An arginine on a strand of the target, an RNA-binding protein from Hyphomicrobiales, offers a binder a charge to pair with, a long side chain to lean on and a backbone to hydrogen-bond to. Beside it lies a surface rich in valines, which a 91-residue minibinder covers with its own strands. All structures and binding outcomes here come from computation, not experiment.

Target sequence: MGNERQRIDKWLWHARIVRTRSDAARLVEAGHTRVNGQRVTAPGHALRLGDVVTVALDRSVRVIEVAGFCERRGSPRDAVVTYRSLEPGA

Starting binder sequence: EKEKIREMEKVAEKLVKELLEKFKGLNEDEINKEAEKIAKELGVELPKPGVTKEYVVLFLLVRGFIMVFVFKKENGKYVGTASVFPWPPNQ

Structure prediction before any mutation:
């Protein structure tokens, strides 16, 4: 049950899209994330498998499909399996 | 500020419709070429558009905003969404 959904702020941090949990929350609150095209400003918004998250970072935009959730922030190797990048490689 | 974002979102929604019409009847190679052409004509130093088996992702820089279009292929058809952000995002 908990492994089927995860807060967007926690997920961004676990997936290592952002470095800290507070940076992830700040990014969401500032309106820099969309889920399936909808603007999300609540850091506690629950993601589901298959959601497409669009994130505007300092110098890049990530378009990433949610592929998994971890109970803890794991290694970088654990992080890369939680998402699939949809944007082109460079 | 919020009014500018709302205006750009309306533009983006109109573009989604136009892009879906342009993609109508095109195969993956044709969509990829069309997306690259549009990115060149409208965007400059933006990330290149990308086409995968399931998705088309297109970035456009427009008047201090970046528009991100995601088209998902479902049952032989594309369903599209648009995201608009101020660019650079730290402004």
């Amino acid at each position: 049950m908990g492994n089927e959904r995860q807060r967007i702020d926690k997920w961004l941090w676990h997936a290592r899209i952002v470095r800290t949990r507070s940076d992830a929350a700040r990014l969401v609150e500032a309106g820099h994330t969309r889920v399936n095209g909808q603007r999300v400003t609540a850091p506690g918004h629950a993601l589901r498998l298959g959601d497409v998250v669009t994130v505007a970072l300092d110098r890049s935009v990530r378009v990433i499909e949610v592929a998994g959730f971890c109970e803890r922030r794991g290694s970088p190797r654990d992080a890369v399996v939680t998402y699939r990048s949809l944007e082109p490689g460079a | 500020e919020k009014e500018k974002i709302r205006e750009m979102e309306k533009v983006a929604e109109k573009l989604v419709k136009e892009l879906l019409e342009k993609f109508k009847g095109l195969n993956e190679d044709e969509i990829n070429k069309e997306a690259e052409k549009i990115a060149k004509e409208l965007g400059v130093e933006l990330p290149k558009p990308g086409v995968t088996k399931e998705y088309v992702v297109l970035f456009l820089l427009v008047r201090g905003f970046i528009m991100v279009f995601v088209f998902k292929k479902e049952n032989g058809k594309y369903v599209g969404t648009a995201s608009v952000f101020p660019w650079p995002p730290n402004q």

The arginine is target R34. In the starting model it forms a salt bridge with binder E9, makes a backbone hydrogen bond with V84, and lies against S83 and F85. Binder F59, I66 and W87 gather around target V61, while binder Y55 and V57 cover target L86. Each design below makes one substitution in the template, meaning the best binder so far.

F59I, in the binder's second strand, has a neutral influence on predicted binding. The phenylalanine rests against target V61, V63 and E87, whereas isoleucine only grazes E87 and P88. New packing elsewhere, including binder V70 against target V52, may offset the loss. The starting binder remains the template.

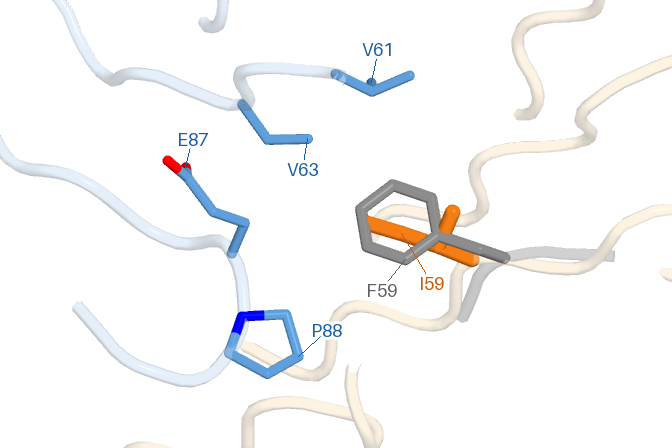
F59I is shown with the old side chain in gray, the new one in orange, and target V61, V63, E87 and P88 in blue. Here and below, any dashes link polar atoms that lie close in one sampled model; only those that persist from model to model count as bonds in the text.

For T81H, in the fourth strand, the prediction is an improvement. Threonine hardly reaches target loop residues N36 and G37. Histidine lies against both and against V52, and it hydrogen-bonds to the G37 backbone. Glycine leaves its backbone accessible, which probably suits a longer side chain with a polar ring. T81H is carried forward.

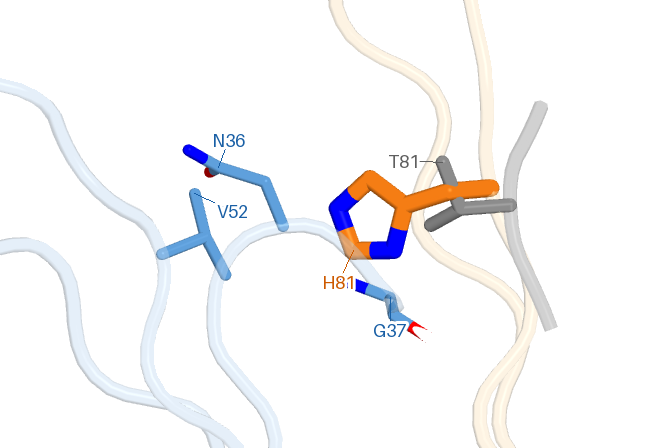
T81H is shown with target N36, G37 and V52.

Set against this template, N90S is computed to be equivalent. The asparagine, in a loop near the binder's end, hydrogen-bonds to target D58, while the shorter serine just brushes target H32. That bond seems to be worth little, as is common where water can serve instead. The template keeps N90.

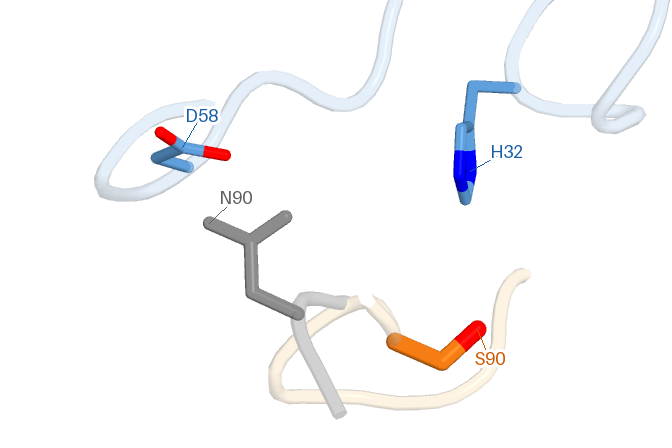
N90S is shown with target H32 and D58.

The E9K design should, by prediction, bind more tightly than the template. In the binder's first helix, the glutamate forms salt bridges with target R34 and R39, whereas lysine finds no lasting partner. Binder E13 now pairs with R34, and binder Y55 and V57 gain packing against target V52 and V63, respectively. The benefit may therefore come from a resettling of the interface. E9K joins T81H in the template.

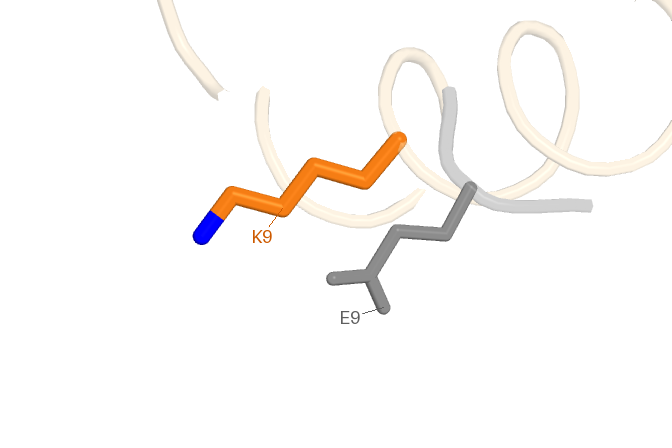
E9K is shown with the previous binder laid onto the new pose.

For modelled binding, F59R is very harmful. Phenylalanine meets target V61, V63, E87 and P88, but arginine keeps only P88, and neighboring binder V57 loses E87 and P88. Since isoleucine gives up the valines without penalty in an earlier template, the likelier problem is placing a charge in this largely nonpolar patch. F59 stays.

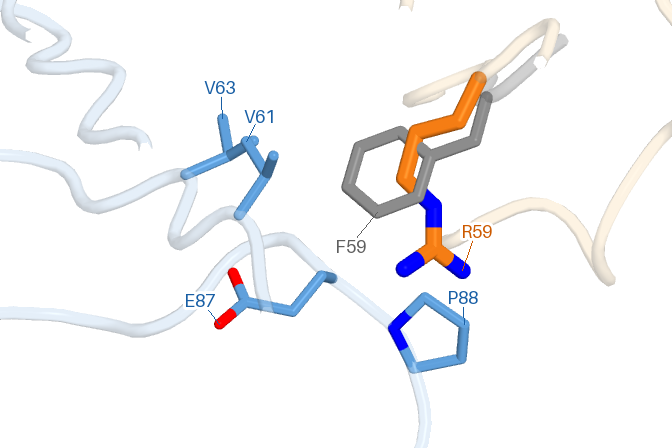
F59R is shown with target V61, V63, E87 and P88.

A82I, in the fourth strand, strongly disfavors predicted binding. Both side chains make only glancing contact with target R34 and G37. However, binder E13 loses its salt bridge to R34, binder K9 comes near that like charge, and binder V68 leaves target T54. The added bulk may shift how the binder sits, and the substitution is dropped.

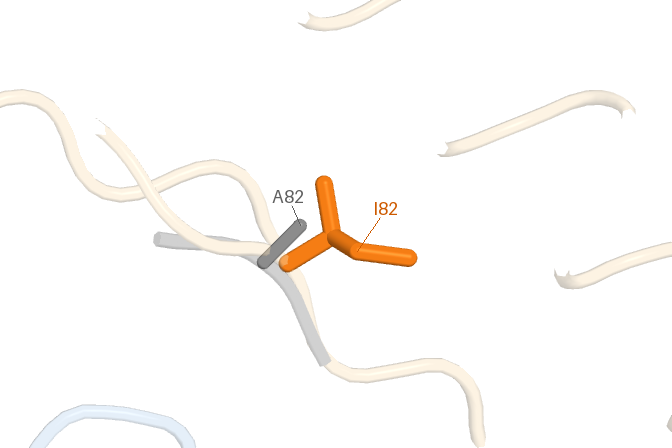
A82I is shown with no target residue near enough to draw.

The computed verdict on V70L, in the third strand, is a large setback. Valine only skims target V52 and V63 in the template. Leucine settles against V52, but binder H81 loses its packing with target N36 and its hydrogen bond to G37, and binder K9 approaches the positive target R39. The local gain appears to come at the expense of H81, and the template retains V70.

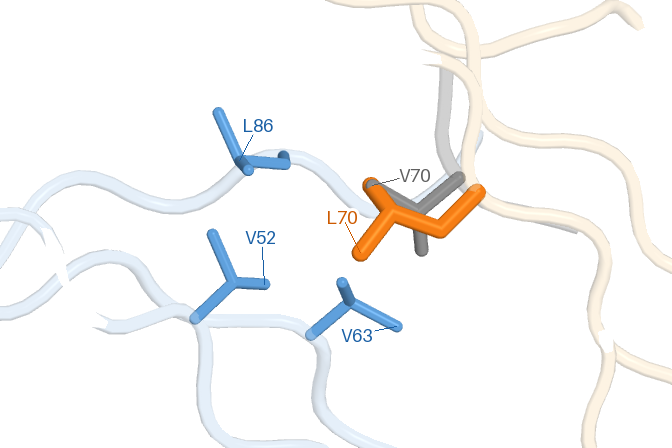
V70L is shown with target V52, V63 and L86.

Compared with the template, F59M comes out equivalent in the calculation. Methionine preserves the contacts with target V61, E87 and P88, though not V63, and binder N90 gains a hydrogen bond to target H32. A flexible nonpolar chain seems an adequate stand-in for the ring, but the template is unchanged.

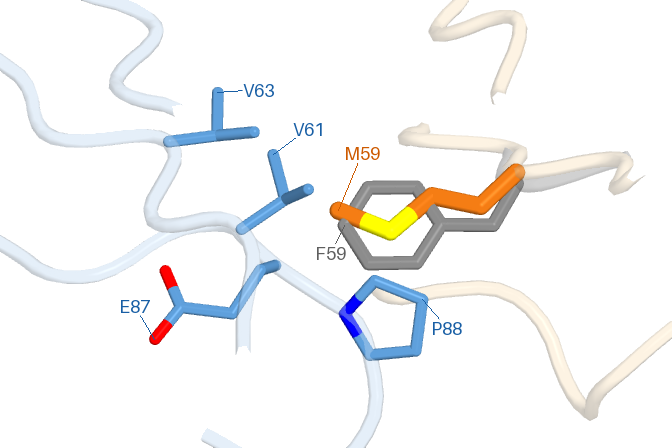
F59M is shown with target V61, V63, E87 and P88.

The A82E design is expected to bind far less tightly than the template. Like alanine, glutamate scarcely meets target R34 and G37, so its charge earns no salt bridge. Binder E13 loses R34, and binder V57 loses target E87 and P88. With both a nonpolar and an acidic replacement faring badly, limited room is a plausible common cause. A82 is kept.

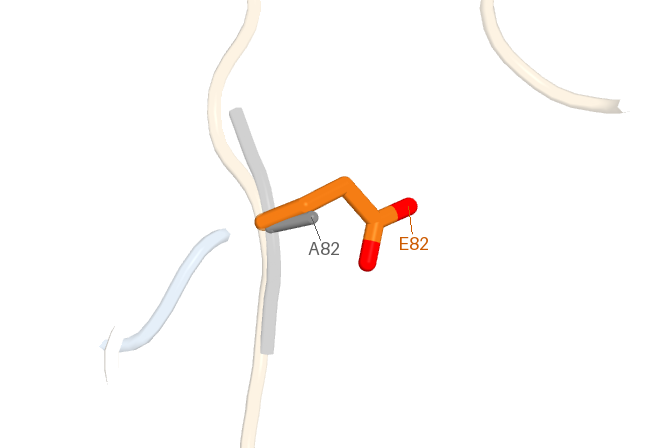
A82E is shown with no target residue near enough to draw.

For predicted binding, K48T is inconsequential. This position in the binder's first strand lies at the fringe of target P88 with either side chain. Removing the positive charge changes no contact, and the template stands.

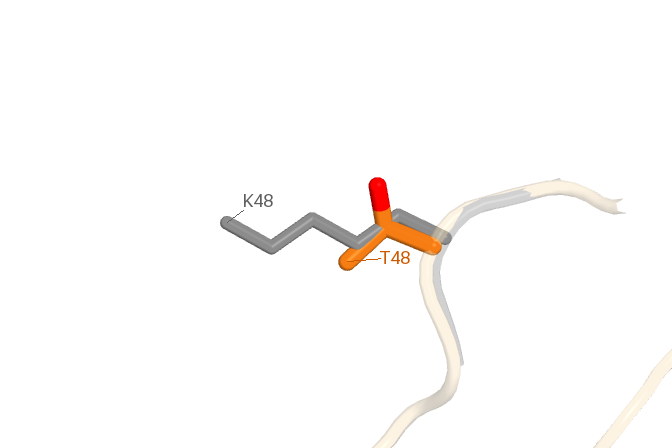
K48T is shown with no target residue in drawing range.

K48Q has a neutral effect on modelled binding. Glutamine offers much of lysine's length without its charge, and it has the same faint contact with target P88. Its amide finds no hydrogen-bond partner on the target, and it is not adopted.

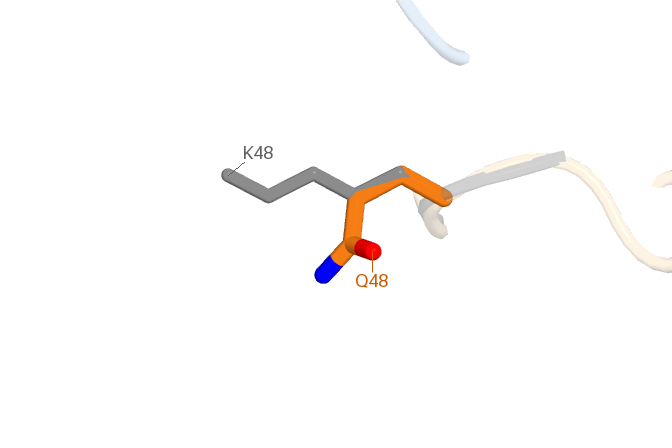
K48Q is shown with no target residue close enough to include.

For H81S, the prediction is a setback. Histidine lies along target N36 and G37 and bonds to the G37 backbone, while serine barely reaches G37. Serine and the original threonine both carry a hydroxyl on a short side chain, so polarity without reach appears insufficient here. H81 stays in the template.

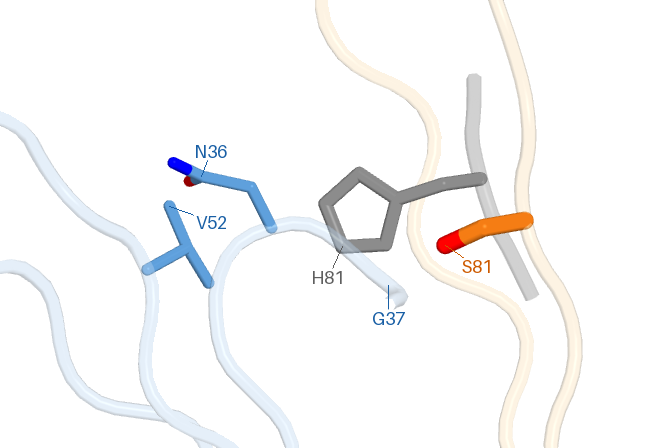
H81S is shown with target N36, G37 and V52.

Relative to the template, E13M is computed to be equivalent. The glutamate in the first helix forms a salt bridge with target R34, which methionine merely brushes. This refines the earlier readings: if the bridge is dispensable, it is unlikely by itself to explain either the gain from E9K or the losses at binder position 82. The template keeps E13.

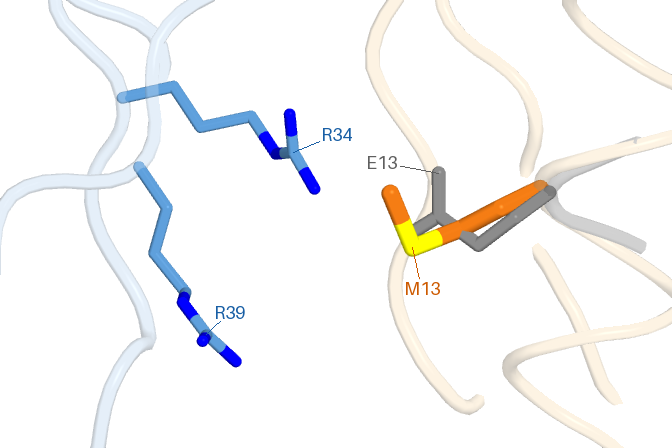
E13M is shown with target R34 and R39.

The K48R design is expected to bind about as well as the template. Arginine preserves the positive charge and, like lysine, only skirts target P88, a residue with no charge to pair with. K48 is retained.

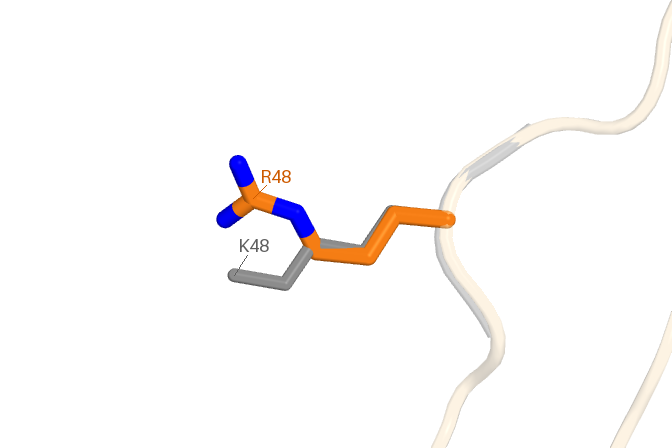
K48R is shown with no target residue near enough to draw.

For computed binding, V70W makes little difference. Where valine lightly touches target V52 and V63, tryptophan spreads across N36, V52 and T54. Binder K72 gains a salt bridge to target E65, and binder S83 a hydrogen bond to T54, but binder Y55 and V57 give up some of their packing. Gains and losses seem to cancel, so V70 stays. Tolerance of so large a ring also means that size alone cannot explain the leucine result.

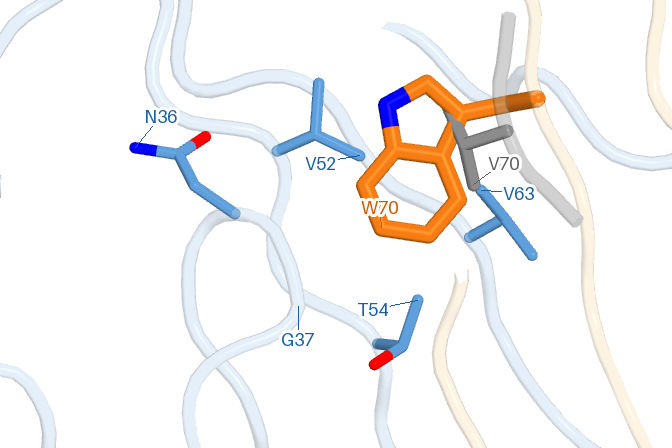
V70W is shown with target N36, G37, V52, T54 and V63.

P49I, in the first strand, favors predicted binding. Isoleucine makes only marginal contact with target P88, just as proline does, but neighboring binder K48 now rests against it. Replacing proline restores a backbone NH and relaxes a conformational restraint, which may let the strand settle closer, although the contacts do not establish this. P49I is carried forward.

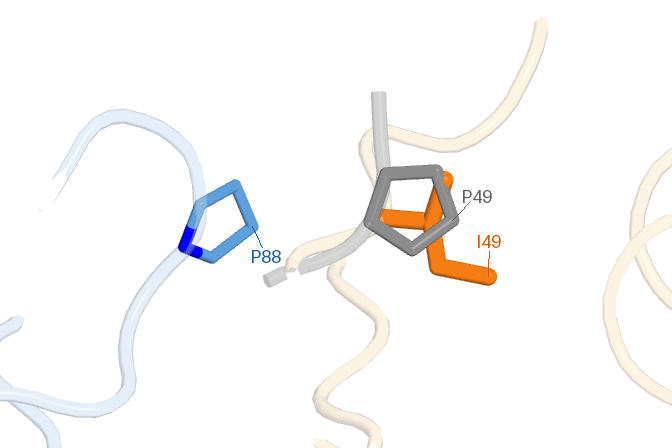
P49I is shown with target P88.

The best design overall combines E9K, P49I and T81H. It is predicted to bind far better than the starting binder, and its interface is modelled with confidence.

Final binder sequence: EKEKIREMKKVAEKLVKELLEKFKGLNEDEINKEAEKIAKELGVELPKIGVTKEYVVLFLLVRGFIMVFVFKKENGKYVGHASVFPWPPNQ

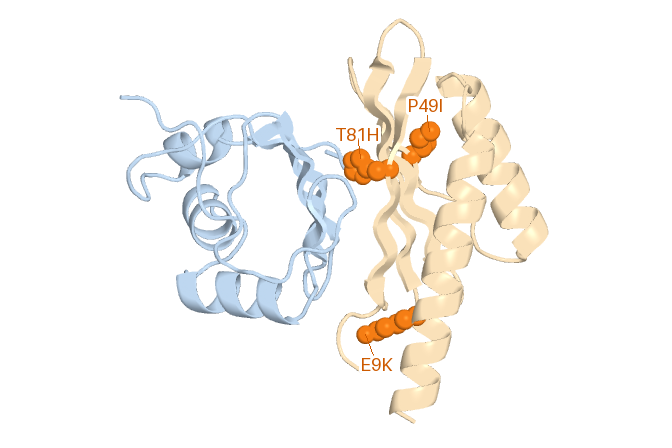
The final complex is shown with the target in pale blue, the binder in pale orange, and the E9K, P49I and T81H side chains as orange spheres.

The predictions favor a binder that lays a mostly nonpolar face across the target's strands. Binder Y55, V57, F59, I66, V68 and V70 cover target V52, T54, V61, V63 and the stretch from L86 to P88, with Y55 also hydrogen-bonding to target E65. The binder's V84 backbone and F85 ring hold target R34, and binder W87 covers target R59 to V61. Of these binder positions only 59 and 70 are varied, so the roles of the others rest on modelled contacts alone.

Binder position 81 does best with histidine, which reaches the target's G37 backbone. Position 59 suits a nonpolar side chain, position 70 accepts valine or tryptophan, and position 82 prefers the small alanine. Lysine is favored over glutamate at 9 and isoleucine over proline at 49, apparently through contacts made elsewhere, while 13, 48 and 90 tolerate the substitutions tried. The choices to avoid, by these predictions, are arginine at 59, leucine at 70, a short hydroxyl side chain at 81, and a larger residue such as isoleucine or glutamate at 82.